Refining a nanobody against a RelE/ParE family toxin

The target is a type II toxin-antitoxin system RelE/ParE family toxin from Gammaproteobacteria.

Target sequence: MAFTLSQQAEQDLIDIFITGAKQFGIAQAKRYHLQFKNTFEFLAAHPQAAPLRTEIEPPVRIHPTGSHLVIYQQMVDSSIFIIRICHSHEDWLSKGF

Starting nanobody, numbered sequentially along the chain: QVQLVESGGGLVQAGGSLRLSCAVSGRTFSRYILGWFRQAPGKEREFVAGISWPGGITYVADSAKGRFTISRDNAKNSVYLQMDSLKPEDTALYYCAAFWLSDNGGEKELIFEFYWGQGTQVTVSS

The two are predicted to dock like this:
């Protein structure tokens, strides 16, 4: 089972890591990023673990990790595509994908 | 294994400038961040600046904004930290670090490991 990150999702991870390292230190930032790795591996193994949100355009699936939301789609080859990683208190719907 | 070699540290008066260099060799990755961290005596290592590969996006800590500039020479596989308007508070052991984040579809490996250089001392006298 495979996952791919969009360019924007990779940027989201980098921003989250740098912010975490500045605020909480390197060790905490690494632990938090391991949670994302575990989440991506879980979603790759269970692509439909989160319900499809058809009320959102385009339709996406949303899975929480820590204080963030992993926004993804299942691709036609059954792999997952990580679209964005947004803070759970952020108005990410108004930003678009 | 990745090898990181820092240079350019030294003693400088407040208000002065230094340029740190970090040469990277060994194992290569499709994507990574090259950055600078620093550690003053009795303090935890803290982030200073970083630059992504590919793409060249830069990140600078608030304490260094406007004073430090990070850049990369892709041909030499090196990163540079230009430090201007130095303050005594900038005195620390400066470490070059590489950490890897890759996404190549089914071939990708997501790695949250740090590879550290041995550090170069920067001392800013008042």
């Amino acid at each position: 089972m495979a996952f791919t990150l969009s360019q924007q999702a990779e940027q989201d991870l980098i921003d989250i890591f740098i912010t975490g390292a500045k605020q909480f230190g390197i060790a905490q930032a690494k632990r938090y990023h391991l949670q994302f790795k575990n989440t991506f591996e879980f979603l790759a193994a269970h692509p439909q673990a989160a319900p499809l949100r058809t009320e959102i355009e385009p339709p996406v699936r949303i899975h929480p990790t820590g204080s963030h939301l992993v926004i993804y789609q299942q691709m036609v080859d059954s792999s997952i595509f990580i679209i964005r990683i947004c803070h759970s208190h952020e108005d990410w719907l108004s930003k678009g994908f | 294994q990745v090898q990181l070699v820092e240079s350019g540290g030294g003693l400088v008066q407040a208000g002065g400038s230094l340029r740190l260099s970090c040469a990277v060799s060994g194992r290569t990755f499709s994507r990574y961040i090259l950055g600078w961290f620093r550690q003053a005596p009795g303090k935890e290592r803290e982030f200073v600046a970083g630059i992504s590969w590919p793409g060249g996006i830069t990140y600078v800590a608030d304490s260094a904004k406007g004073r430090f500039t990070i850049s990369r020479d892709n041909a030499k596989n090196s990163v540079y930290l230009q430090m201007d308007s130095l303050k005594p508070e900038d005195t620390a052991l400066y470490y070059c670090a590489a950490f890897w984040l890759s996404d190549n579809g089914g071939e990708k490996e997501l790695i949250f490991e740090f590879y550290w250089g041995q550090g170069t001392q920067v001392t800013v006298s008042s």

However plausible they look, all structures and binding outcomes here are computed, not measured.

The first trial is L110I, and its predicted effect on binding is neutral. The nanobody's Leu110, in CDR3, rests against the target's Phe3 and Phe40, while isoleucine keeps only Phe3. The nanobody's Asp103 also stops sitting near the target's like-charged Glu10, which may offset that loss. The starting design remains the baseline, the best so far.

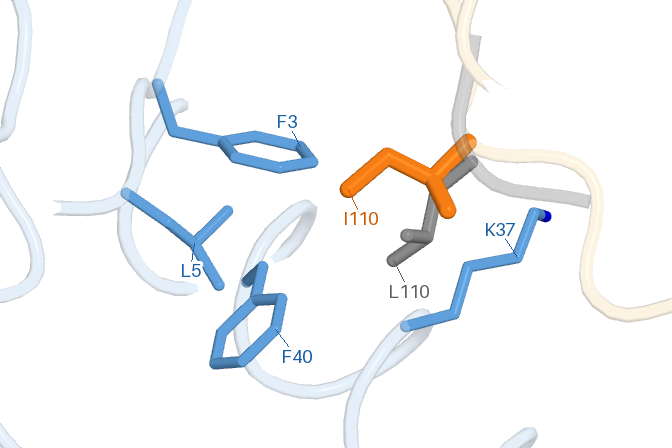
L110I with the target's Phe3, Leu5, Lys37 and Phe40; in the close-ups, the old side chain is gray, the new one orange and target residues blue. Only one of the repeated predictions is pictured each time, with dashes for its possible hydrogen bonds; the description keeps to bonds found in a majority of the models.

Under F114Y, modelled binding to the target is worse. Phe114 in CDR3 lies against the target's Phe17, Ile26 and Lys30. The tyrosine variant cannot be placed reliably, so its contacts are unknown, but a hydroxyl may be hard to accommodate among these largely greasy neighbors. Phe114 stays.

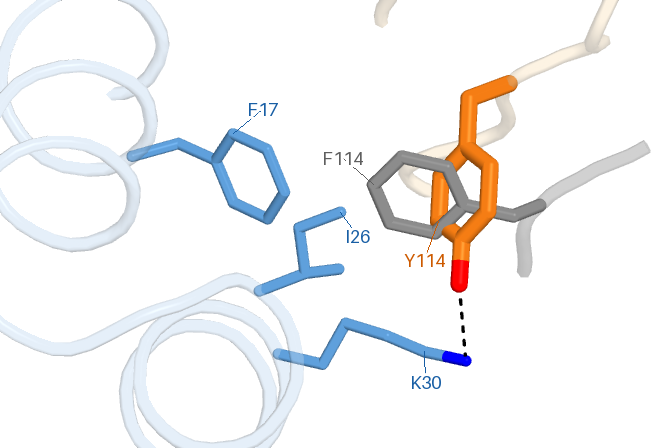
F114Y with the target's Phe17, Ile26 and Lys30.

Y59K seems to diminish predicted affinity. Tyr59 in CDR2 hydrogen-bonds to the target's Gln11 and Asp15 while covering Ile14 and Ile18. Lysine could in principle pair with Asp15, but no dependable complex emerges. A flexible, charged chain is probably a poor substitute for a rigid ring with a polar tip, and the swap is dropped.

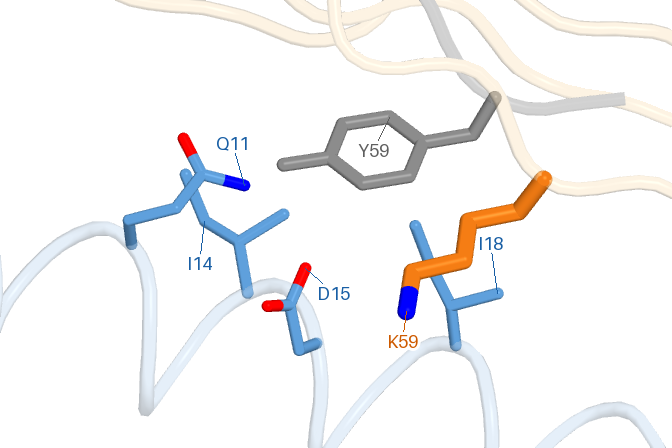
Y59K with the target's Gln11, Ile14, Asp15 and Ile18.

Benchmarked against the baseline, the Y59F variant ranks lower for predicted binding. Phenylalanine keeps the ring but lacks the hydroxyl that can bond to the target's Gln11 and Asp15. Its pose is uncertain too, though so small a chemical difference suggests that the hydroxyl matters. Tyr59 is kept.

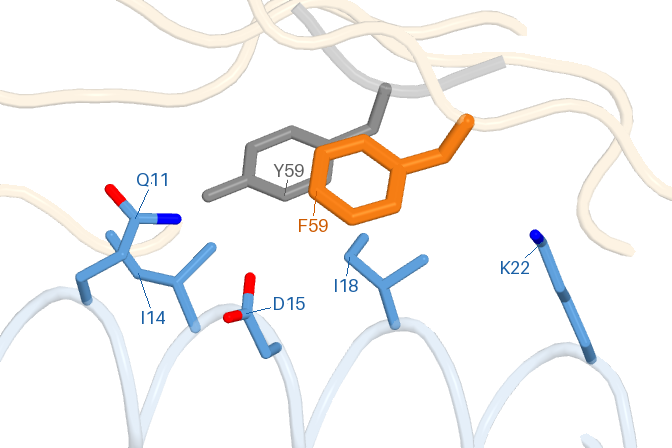
Y59F with the target's Gln11, Ile14, Asp15, Ile18 and Lys22.

For F112S, the prediction amounts to a neutral change. Phe112 in CDR3 leans on the target's His33, whereas serine only grazes Lys30. The nanobody shifts, bringing its Trp100 onto the target's Leu13, Ile14 and Phe17 and ending the close approach of its Asp103 to Glu10. That rearrangement may compensate for the missing ring. The baseline is unchanged.

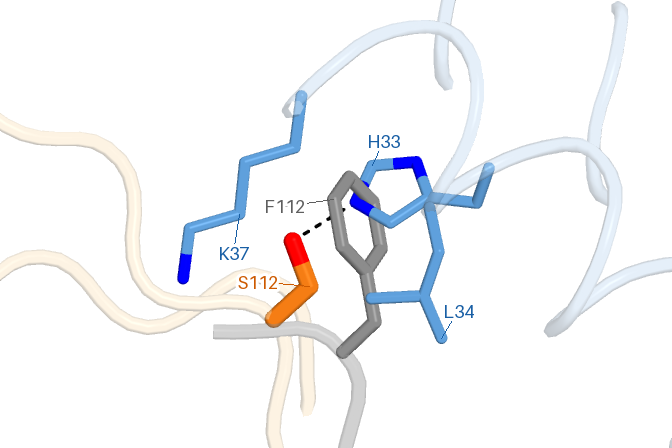
F112S with the target's His33, Leu34 and Lys37.

The computed effect of K108M on binding is neutral. Lys108 in CDR3 lies against the target's Phe3, while methionine merely brushes Glu10. Again the nanobody's Asp103 loses its unfavorable proximity to Glu10, so a small loss and a small gain may cancel. The swap is not kept.

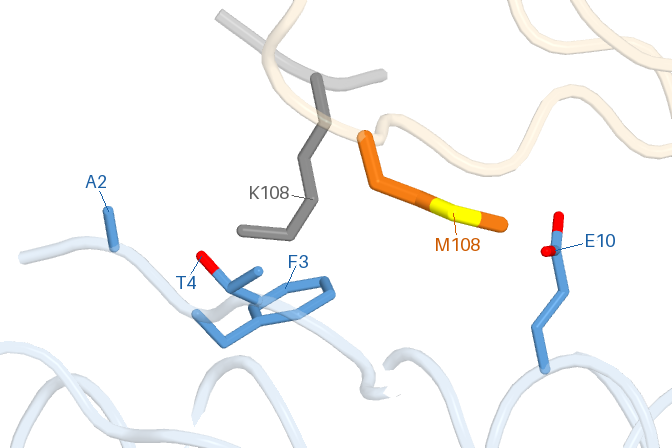
K108M with the target's Ala2, Phe3, Thr4 and Glu10.

Under I33V, predicted binding is better. Ile33 in CDR1 contacts the target's Ile14. The shorter valine meets Ile18 instead, and the nanobody's Arg31 now settles against Ile14. Removing one carbon may let the loop sit more snugly along this hydrophobic helical face. The I33V variant becomes the baseline.

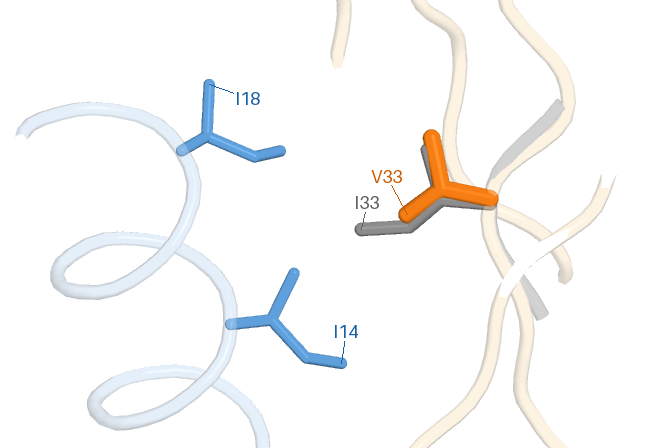
I33V with the target's Ile14 and Ile18, the old binder laid onto the new pose.

Y59L seems to diminish predicted affinity sharply. In this baseline, the nanobody's Tyr59 still hydrogen-bonds to the target's Gln11 and Asp15 and covers Ile18. Leucine offers neither ring nor hydroxyl, and leaves no trustworthy pose. Together with the lysine and phenylalanine results, this suggests that the site needs tyrosine's combination of packing and hydrogen bonding. Tyr59 stays.

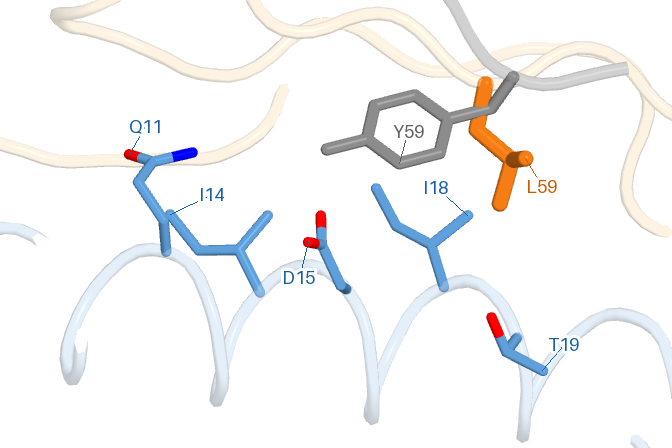
Y59L with the target's Gln11, Ile14, Asp15, Ile18 and Thr19.

Compared with the baseline, the F99G variant ranks far lower for computed binding. Phe99 in CDR3 presses against the target's Phe17 and Ile18, and with glycine the complex cannot be modelled with confidence. Removing the side chain probably leaves a hydrophobic gap and may loosen the loop as well. The swap is discarded.

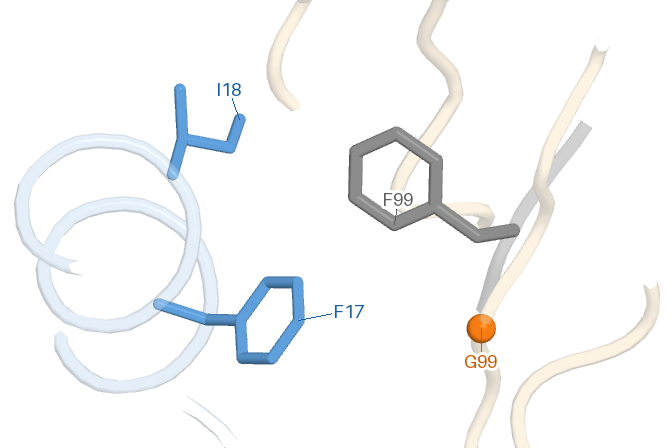
F99G with the target's Phe17 and Ile18.

In short, I111E is a predicted improvement. Ile111 in CDR3 makes only glancing contact with the target's His33 and Lys37, while glutamate forms a salt bridge with Lys37. The likely benefit is that an underused hydrophobic side chain gives way to a charge that complements its neighbor. I111E joins I33V in the baseline.

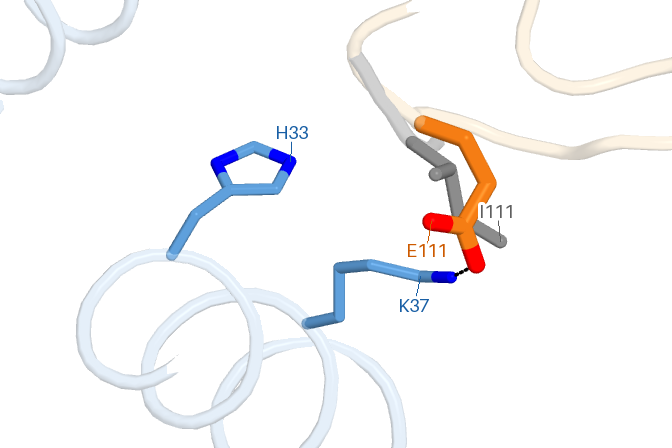
I111E with the target's His33 and Lys37.

The predicted effect of D103F on binding is detrimental. Asp103 in CDR3 has no lasting contact with the target in this baseline. Phenylalanine reaches the target's Phe3, and the nanobody's Ile57 gains contact with Gln11. These additions do not explain the decline, although aspartate might be helping to shape the loop. Asp103 is retained.

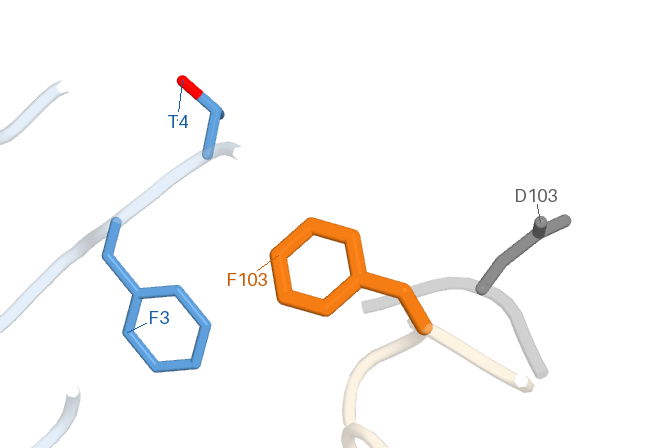
D103F with the target's Phe3 and Thr4.

Under G56N, modelled binding is essentially unaffected. Neither glycine nor asparagine at this CDR2 position touches the target consistently. Elsewhere, the nanobody's Arg31 gains a hydrogen bond to the target's Gln11 and its Ile57 rests against the same residue, with no evident benefit. The baseline stands.

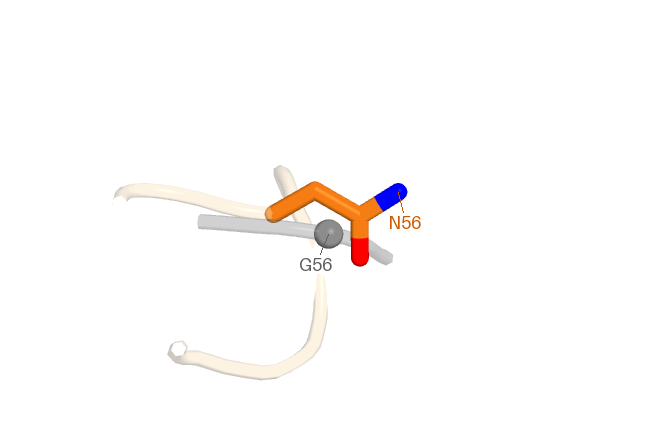
G56N, with no target residue close enough to be drawn.

F112M seems to lower predicted affinity. By now the nanobody's Phe112 spans the target's Ile14, Phe17 and His33. Methionine keeps Phe17 and His33 but loses Ile14, while the nanobody's Ile57 picks up Gln11. The ring may fill this space better in the present pose. Serine was tolerated earlier, but on a different baseline and with a shift in pose. Phe112 stays.

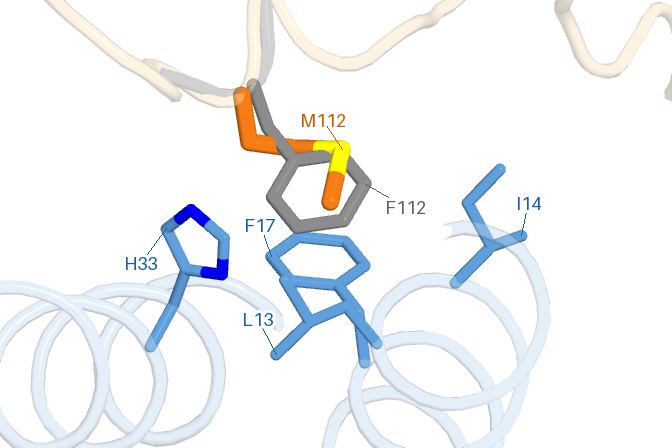
F112M with the target's Leu13, Ile14, Phe17 and His33.

Set against the baseline, the L101I variant ranks far lower for predicted binding. Leu101 in CDR3 contacts the target's Leu13. Isoleucine touches both Leu13 and Ile14, and the nanobody's Arg31 comes to lie against the target's Glu10, so the contacts do not account for the drop. Branching next to the backbone may strain the loop at this spot. Leu101 is kept.

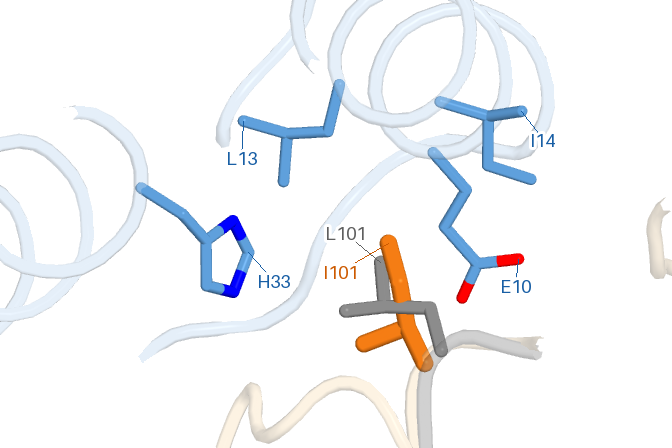
L101I with the target's Glu10, Leu13, Ile14 and His33.

The prediction for F99I comes out as an improvement. Isoleucine in CDR3 covers the same target residues as phenylalanine, Phe17 and Ile18. Meanwhile, the nanobody's Arg31 gains a hydrogen bond to the target's Gln11, and its Tyr59 fits against Asp15. Given the glycine result, this position seems to need hydrophobic bulk, with a more compact side chain perhaps letting the neighboring loops settle closer. F99I is added to the baseline.

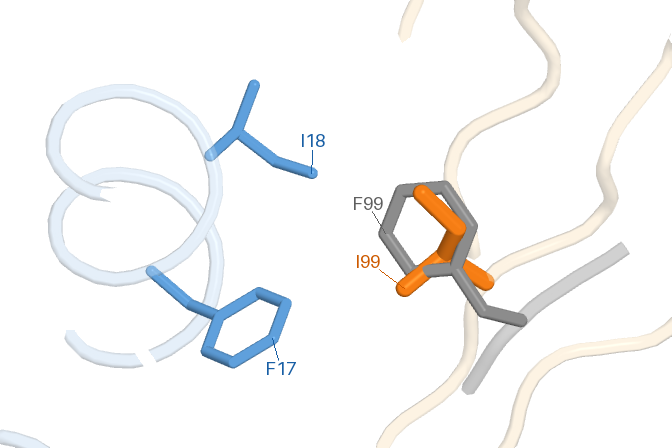
F99I with the target's Phe17 and Ile18.

The modelled effect of E109Y on binding is neutral. Glu109 in CDR3 only skims the target's Lys37. Tyrosine reaches Phe3 and comes with a backbone hydrogen bond to Lys37, but giving up a negative charge near that lysine may cancel the benefit. The swap is left out.

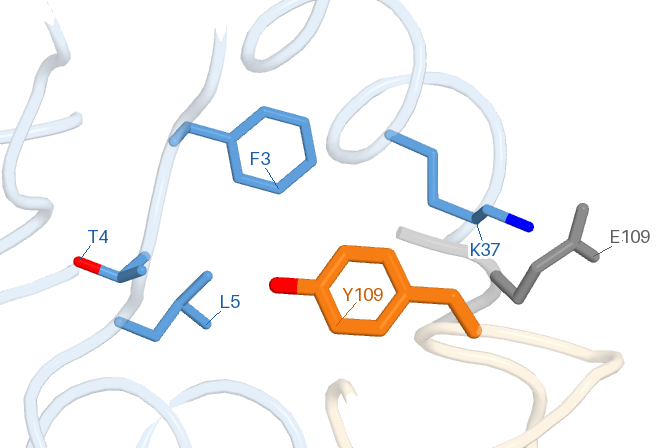
E109Y with the target's Phe3, Thr4, Leu5 and Lys37.

Under G55T, predicted binding stays about the same. Gly55 in CDR2 has no consistent partner, whereas threonine rests against the target's Gln11, as does the nanobody's Ile57 in this variant. Extra packing against this polar side chain appears to be worth little. The baseline keeps Gly55.

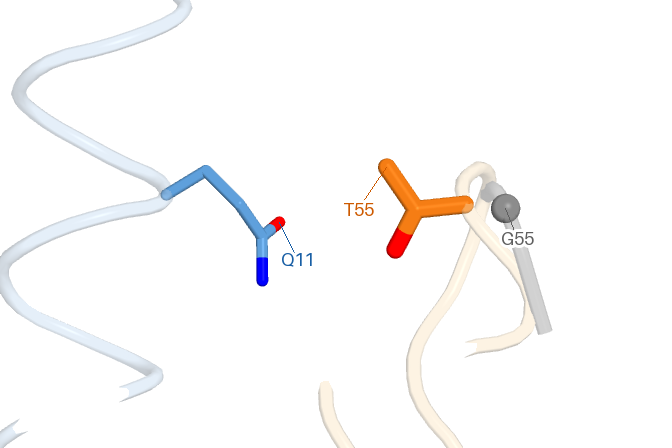
G55T with the target's Gln11.

I57T seems to leave predicted affinity intact. Ile57 in CDR2 only lightly touches the target's Gln11 and Asp15, and threonine makes no persistent contact at all. There was probably little to lose at this position, and the swap is not adopted.

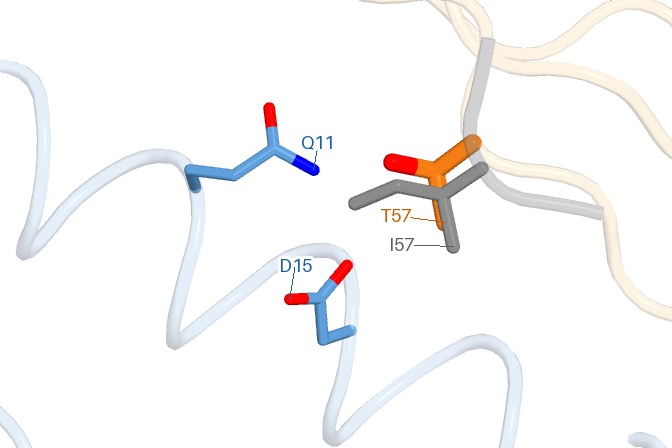
I57T with the target's Gln11 and Asp15.

The best design overall carries I33V, F99I and I111E. It ranks far above the starting nanobody for predicted binding, and its interface is modelled with confidence.

Final sequence: QVQLVESGGGLVQAGGSLRLSCAVSGRTFSRYVLGWFRQAPGKEREFVAGISWPGGITYVADSAKGRFTISRDNAKNSVYLQMDSLKPEDTALYYCAAIWLSDNGGEKELEFEFYWGQGTQVTVSS

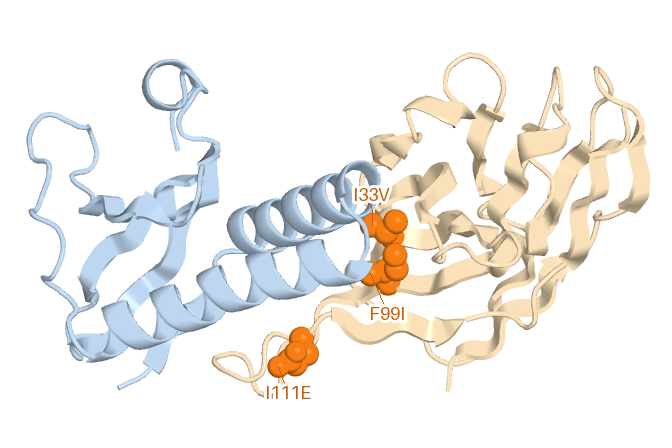
The whole final complex, with the target pale blue, the nanobody pale orange and the side chains that differ from the start as orange spheres.

The predictions favor a binder that covers the target's hydrophobic helical surface around Leu13, Ile14, Phe17 and Ile18 with closely fitted side chains. On the nanobody, that means a small valine at 33, a compact isoleucine at 99, leucine at 101, and phenylalanine at 112 and 114. The nanobody's Leu110 extends the coverage to the target's strand residues Phe3 and Leu5, along with Lys37 and Phe40, although isoleucine was tolerated there. Framework residues Phe37 and Trp116 meet the target's Ile26, and Phe47 meets its Ile18 and Lys22, but no trial tested them.

Among polar contacts, the predictions favor tyrosine at nanobody position 59, hydrogen-bonded to the target's Asp15, and glutamate at 111, paired with the target's Lys37. The nanobody's Arg31 also bonds to the target's Gln11 in the final model. The swaps tried at nanobody positions 55, 56, 57, 108 and 109 make little difference.

The predictions argue against replacing the nanobody's Tyr59, stripping the side chain from 99, or placing isoleucine at 101, phenylalanine at 103, methionine at 112 or tyrosine at 114. Simply adding contacts is no assurance of better predicted binding: this target appears to reward hydrophobic side chains of suitable size and shape, supported by well-placed polar partners.